# Fitting a nanobody to a helical site on a PilZ domain protein

The site on this PilZ domain protein from Myxococcota posed a problem of mixed chemistry. Its helices and adjoining loops placed hydrophobic side chains beside charged ones, so a binder had to cover nonpolar surface while accommodating charges and exposed backbone. All structures and outcomes described here were computational predictions, untested by experiment.

Target sequence: MTSESDGKVQRQPRVGMVLEVKYRNAGQFLVSYCTNLSRGGLFVSTRQPEAVGTELVLSLRVPGREIPVVLRARVRWSRAEDNDEGPAGMGLSFADVDAVLGDHIDTLVTNAEPLSIDLVGRSDHASAHLHALLRSLVTCQTRQLALRPGVAQTITQVDLVVVDVDGDPKNALELIVDLRQRAEPPPILALCDARDPELRARVGKHASVVPTPVDKRELQLKVLETLGQVQFVRTSI

Starting nanobody (VHH): EVQLVESGGGLVQAGGSLRLSCVASGIEVNAIRNAWYRQPPGNERDWVATIVNLKDWSADSVKGRFTVSRDNAKNTLYLQMNSLEPEDTATYYCWDHRSDIWGQGTLVTVSS

Residues are numbered sequentially along each chain, without an antibody numbering scheme. Target residues are labelled as such, and all others belong to the nanobody.

In the starting model, CDR1, CDR2 and the framework met target residues 135 to 139. CDR2 also lay against target C34, D106 and V109, while CDR3 reached target R39, R217, Q220 and L224. Each variant was made from, and compared with, the parent sequence, meaning the best design up to that point.

## 1. N53->K

N53 in CDR2 only grazed target I105, D106 and V109. With N53->K, predicted binding to the target was greatly improved. The lysine packed against target I105 and V109, suggesting that its long hydrocarbon stem reached a nonpolar patch that the short, polar asparagine could not cover. This variant became the parent sequence.

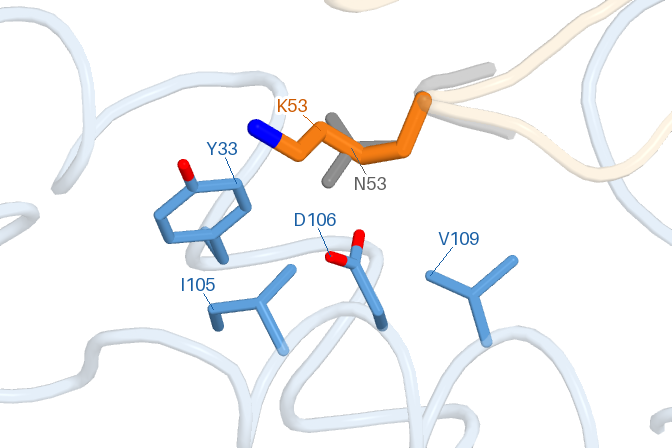
N53->K beside target I105, D106 and V109, with the old side chain gray, the new one orange and target residues blue. These views use one predicted model apiece and draw its polar contacts as dashes; the discussion ignores those that don't recur across predictions.

## 2. L54->R and D100->F

L54 in CDR2 lightly touched target D106, and D100 in CDR3 formed a salt bridge with target R217. The L54->R, D100->F variant was predicted to bind worse and was set aside. R54 made only marginal contact with target D106, F100 packed on target R217 and L221, and Y37 gained a hydrogen bond to target Q220. These contacts may not have repaid the lost salt bridge, although neither mutation was tested alone.

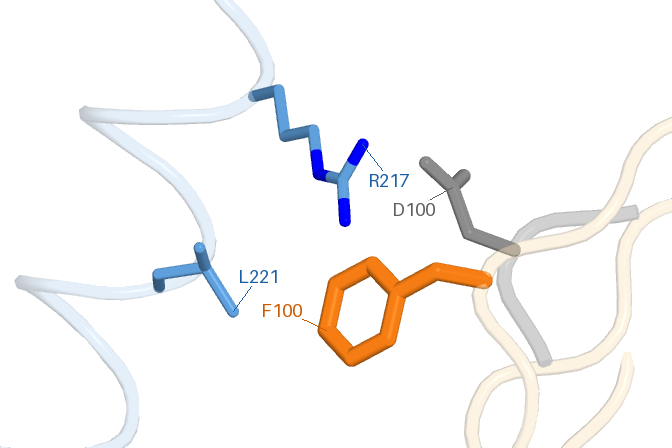
D100->F with target R217 and L221.

## 3. I32->Y

I32 in CDR1 rested against target Y33 and C34. For the I32->Y variant, the computed strength of binding stayed about the same. The tyrosine lay against target R39 instead, apparently trading one contact for another of similar worth. The parent sequence kept I32.

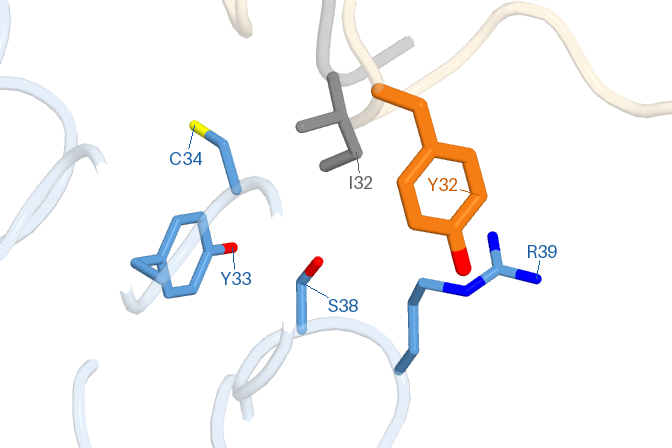
I32->Y near target Y33, C34 and R39.

## 4. K53->S and R98->Y

K53 covered target I105 and V109, while R98 in CDR3 lay against target R39 despite their like charges. When K53->S and R98->Y were made together, predicted binding was compromised, and neither was kept.

S53 hydrogen-bonded to target D106. Y98 packed on target T35 and R39 and bonded to the backbone of target C34 and T35. V52 also settled against target C34, and H97 gained a hydrogen bond to target R217. Loss of the lysine's packing plausibly outweighed these additions, though the tyrosine could have shared responsibility.

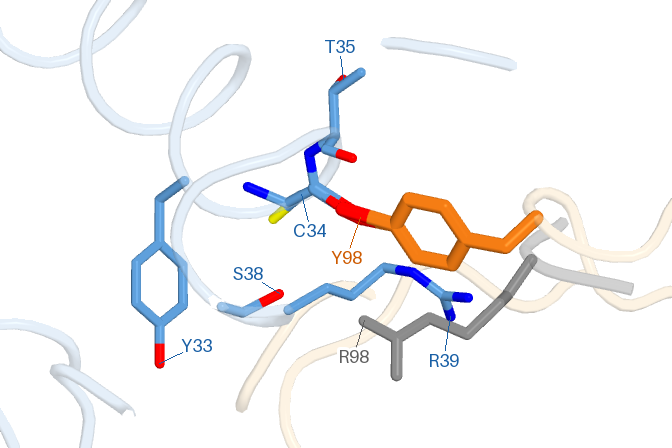
R98->Y with target C34, T35 and R39.

## 5. R33->L

R33 in CDR1 hydrogen-bonded to the backbone of target L137 and packed against target L137 and L224. The R33->L variant was predicted to bind far worse and was discarded. The model could not place it reliably on the target. Leucine suited the nonpolar neighbors in principle, but probably failed because it lacked arginine's reach and hydrogen-bonding tip.

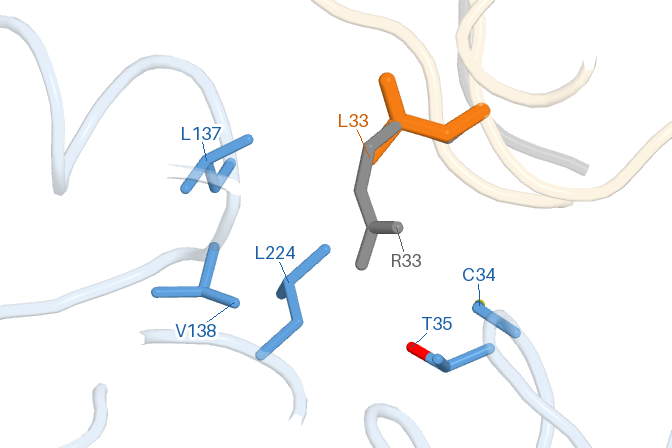
R33->L overlaid on the parent pose, near target L137 and L224.

## 6. K53->V and A59->T

K53 lay on target I105 and V109, and A59 in CDR2 just brushed target R135. For the K53->V, A59->T variant, the expected strength of binding fell sharply, so the parent sequence stood. No dependable complex emerged. Valine may have been too short to replace the lysine stem, or threonine may have disturbed the loop beside target R135.

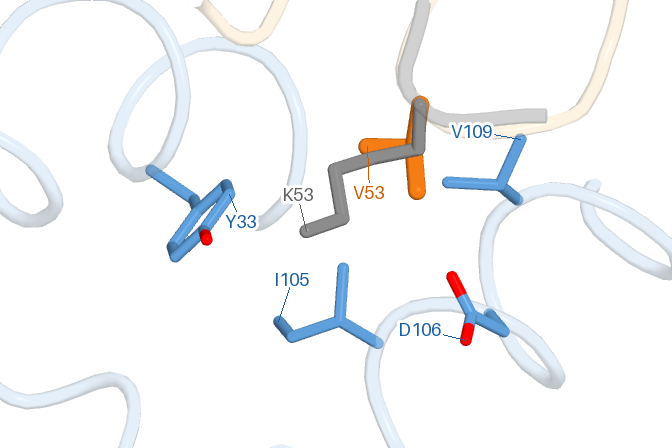
K53->V overlaid on the parent pose, near target I105, D106 and V109.

## 7. I32->N and R33->M

I32 contacted target Y33 and C34, while R33 spanned target L137 and L224. With I32->N and R33->M, predicted binding was severely compromised, and both were dropped. The orientation of the nanobody was left uncertain. Methionine, like leucine, could not replace arginine's bond to the target backbone, which offered a likely explanation, although the polar N32 may also have cost packing.

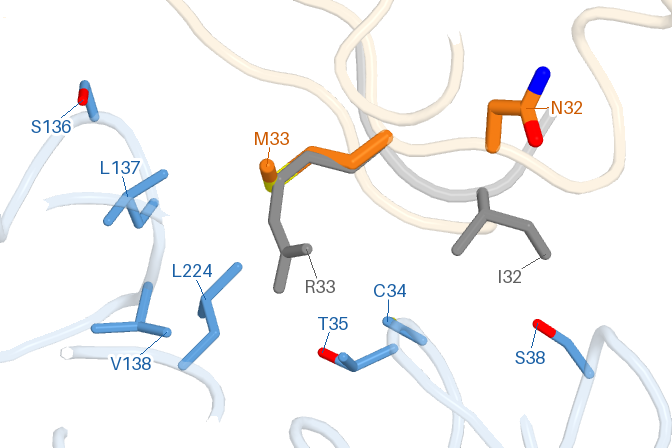
I32->N and R33->M overlaid on the parent pose, near target C34, L137 and L224.

## 8. W57->I and H97->Q

W57 in CDR2 bonded to the backbone of target R135 and covered target L137, V138 and T139. H97 in CDR3 packed on target L224 and bonded through its own backbone to target R217. The W57->I, H97->Q variant bound far worse in the prediction and was not retained. It had no well-defined position on the target. Removing both rings probably sacrificed packing in separate regions, and their shares could not be distinguished.

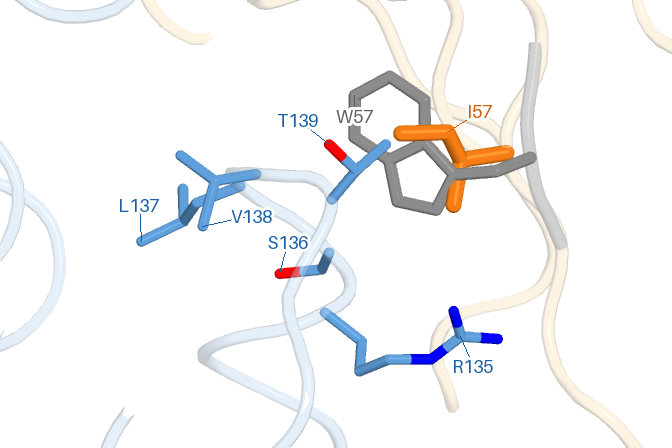
W57->I overlaid on the parent pose, beside target residues 135 to 139.

## 9. V52->I and L54->V

In CDR2 of the parent sequence, V52 made only glancing contact with target C34 and V109, as did L54 with target D106. For the V52->I, L54->V variant, the predicted strength of binding grew. I52 packed against target C34, and V54 against target D106. Adding a carbon at one position and removing one at the other seemed to seat the loop more closely, though the credit belonged to the pair. Both joined K53 in the new parent sequence.

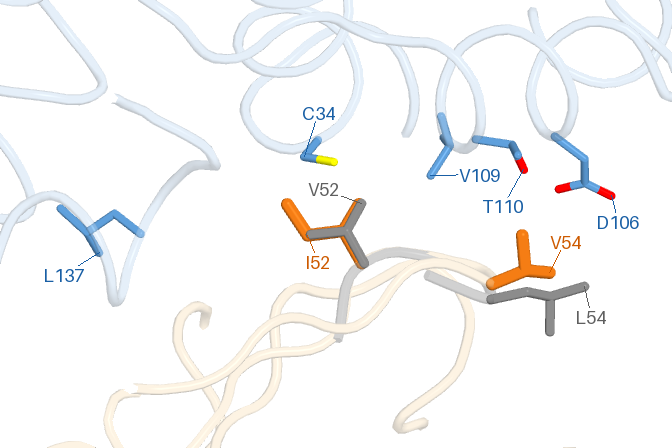
V52->I and L54->V with target C34, D106 and V109.

## 10. K55->V

K55 in CDR2 leaned on target V109. With K55->V, modelled binding was badly compromised, and the lysine was kept. No trustworthy arrangement of the complex was found. A short, branched valine may have lacked the reach and flexibility that let lysine lie across the target's surface.

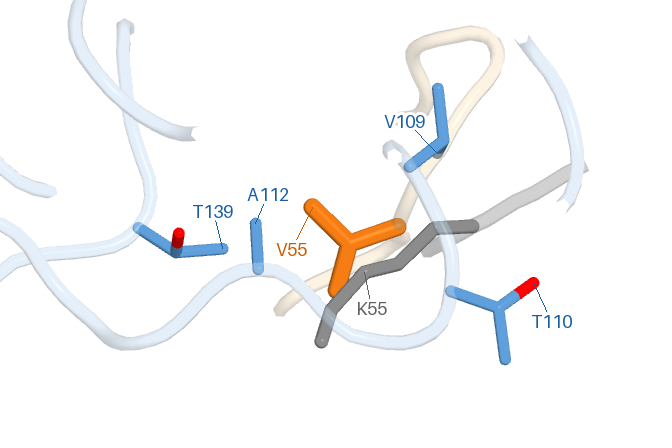
K55->V overlaid on the parent pose, near target V109, T110 and A112.

## 11. R98->S

R98 packed against the similarly charged target R39. The R98->S variant was predicted to bind about equally well and was not adopted. The serine gave up that contact and only skimmed target R217. Relief of repulsion may have balanced the lost packing, or this position may simply have contributed little.

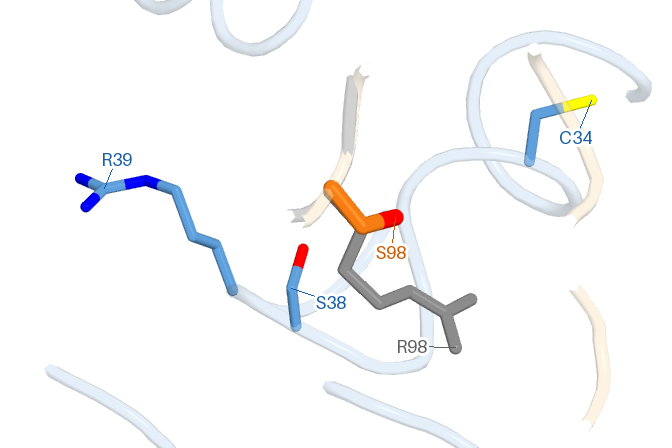
R98->S near target C34, S38 and R39.

## 12. W57->T

W57 spread over target L137, V138 and T139 and bonded to the backbone of target R135. For the W57->T variant, the computed strength of binding shrank greatly, and the parent sequence was retained.

T57 hydrogen-bonded to target T139. Elsewhere, E44 gained a salt bridge with target K216, and the R98 backbone bonded to target R39. However, packing was lost between R33 and target L224, I52 and target C34, and V54 and target D106. The broad indole ring thus appeared to hold the wider interface in position.

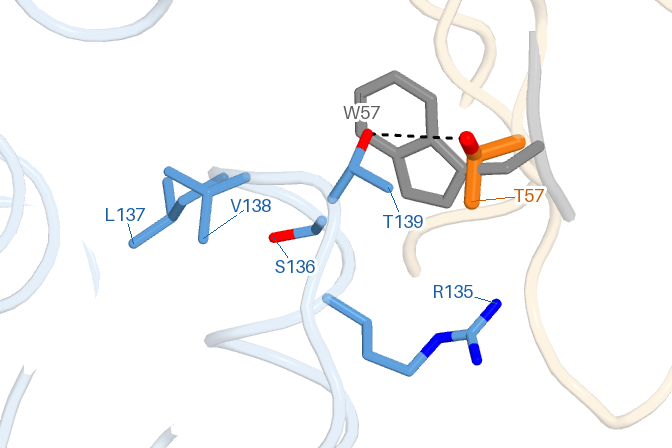
W57->T beside target R135, L137, V138 and T139.

## 13. T50->K and A59->I

T50 in CDR2 hydrogen-bonded to the backbone of target S136, and A59 sat at the fringe of target R135. When T50->K and A59->I were combined, predicted binding was heavily compromised, and neither was carried forward. The model settled on no convincing complex. Either larger side chain could have crowded this stretch, and lysine probably could not reproduce threonine's short-range bond.

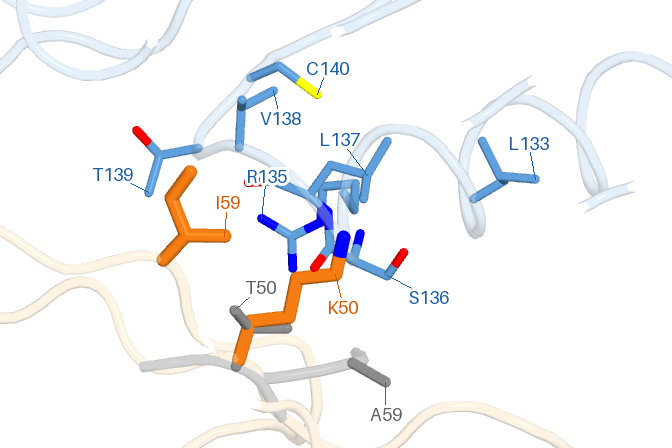
T50->K and A59->I overlaid on the parent pose, near target R135, S136 and L137.

## 14. S58->N

S58 in CDR2 bonded to target R135 through its own backbone. The S58->N variant was expected to bind far worse and was discarded. Its placement on the target was unreliable. The contacts did not explain this, since asparagine retained the same backbone groups, though a change in loop shape was possible.

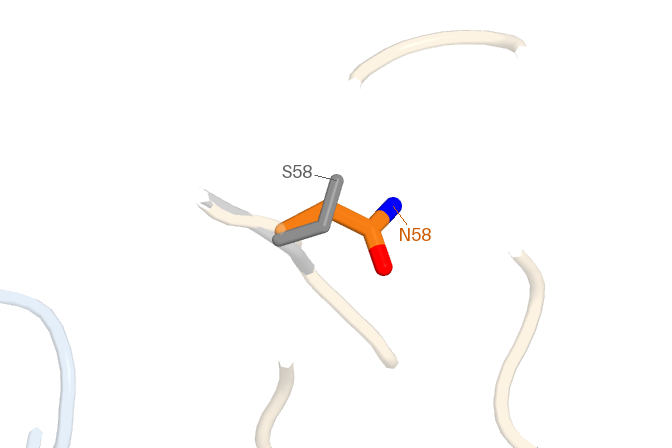
S58->N overlaid on the parent pose, with no target residue close enough to be drawn.

## 15. K55->Y

K55 lay against target V109. For the K55->Y variant, the predicted strength of binding declined, so the lysine stayed. Tyrosine still packed on target V109, but K53 lost its packing there, and R33 no longer packed on target L137. The ring seemed to have enough reach, but its rigid bulk may have displaced other contacts.

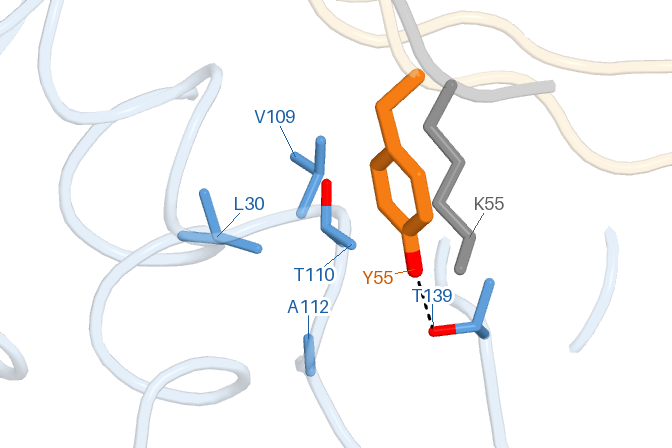
K55->Y near target V109, T110 and T139.

## 16. T50->R and I52->F

T50 bonded to the backbone of target S136, and I52 fitted against target C34. With T50->R and I52->F, computed binding was greatly compromised, and both were rejected. No credible binding geometry resulted. A long cation at position 50 again accompanied a large loss, suggesting limited room, but the phenylalanine could also have caused crowding.

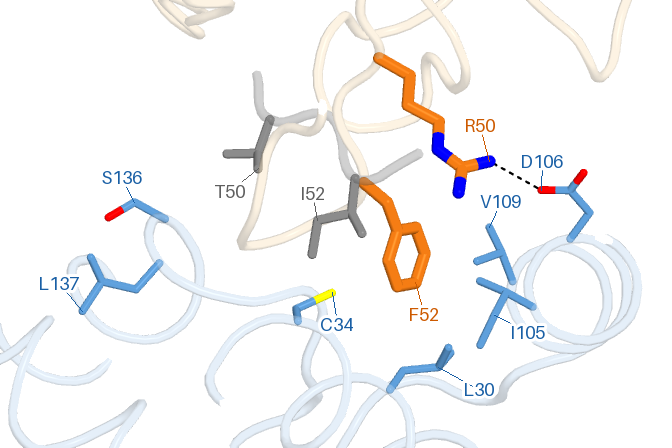
T50->R and I52->F overlaid on the parent pose, near target C34, S136 and L137.

## The resulting design

The best design was variant 9, carrying V52->I, N53->K and L54->V. It was predicted to bind far better than the starting nanobody, with a confidently modelled interface.

Final sequence: EVQLVESGGGLVQAGGSLRLSCVASGIEVNAIRNAWYRQPPGNERDWVATIIKVKDWSADSVKGRFTVSRDNAKNTLYLQMNSLEPEDTATYYCWDHRSDIWGQGTLVTVSS

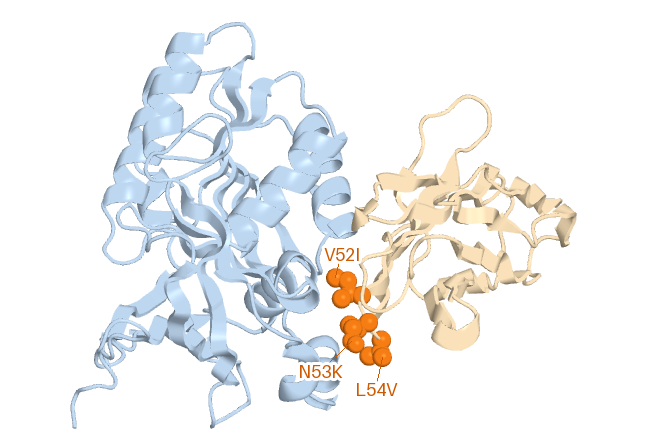
The whole final complex, with the target pale blue, the nanobody pale orange and the side chains changed from the start as orange spheres.

## What the target wanted from a binder

The predictions favored side chains that combined packing with a bond to the target backbone: arginine at position 33, against target L137, and tryptophan at 57, along target residues 135 to 139. Replacing either alone caused a large predicted loss. Serine was favored at 58, and the small T50 and A59 were safest left alone, although they were changed only in pairs with other positions.

Over target I105 and V109, the predictions favored the long, flexible stems of K53 and K55, with the moderately sized I52 and V54 fitting target C34 and D106. The salt bridges from D60 to target R135 and D100 to target R217 persisted in the final model, but neither was tested alone. Positions 32 and 98 each tolerated a substitution without gain.

The changes to avoid were shortening the lysines, placing a ring at 55 and adding bulk around 50 and 59. New hydrogen bonds did not rescue predicted binding in variants that gave up established packing.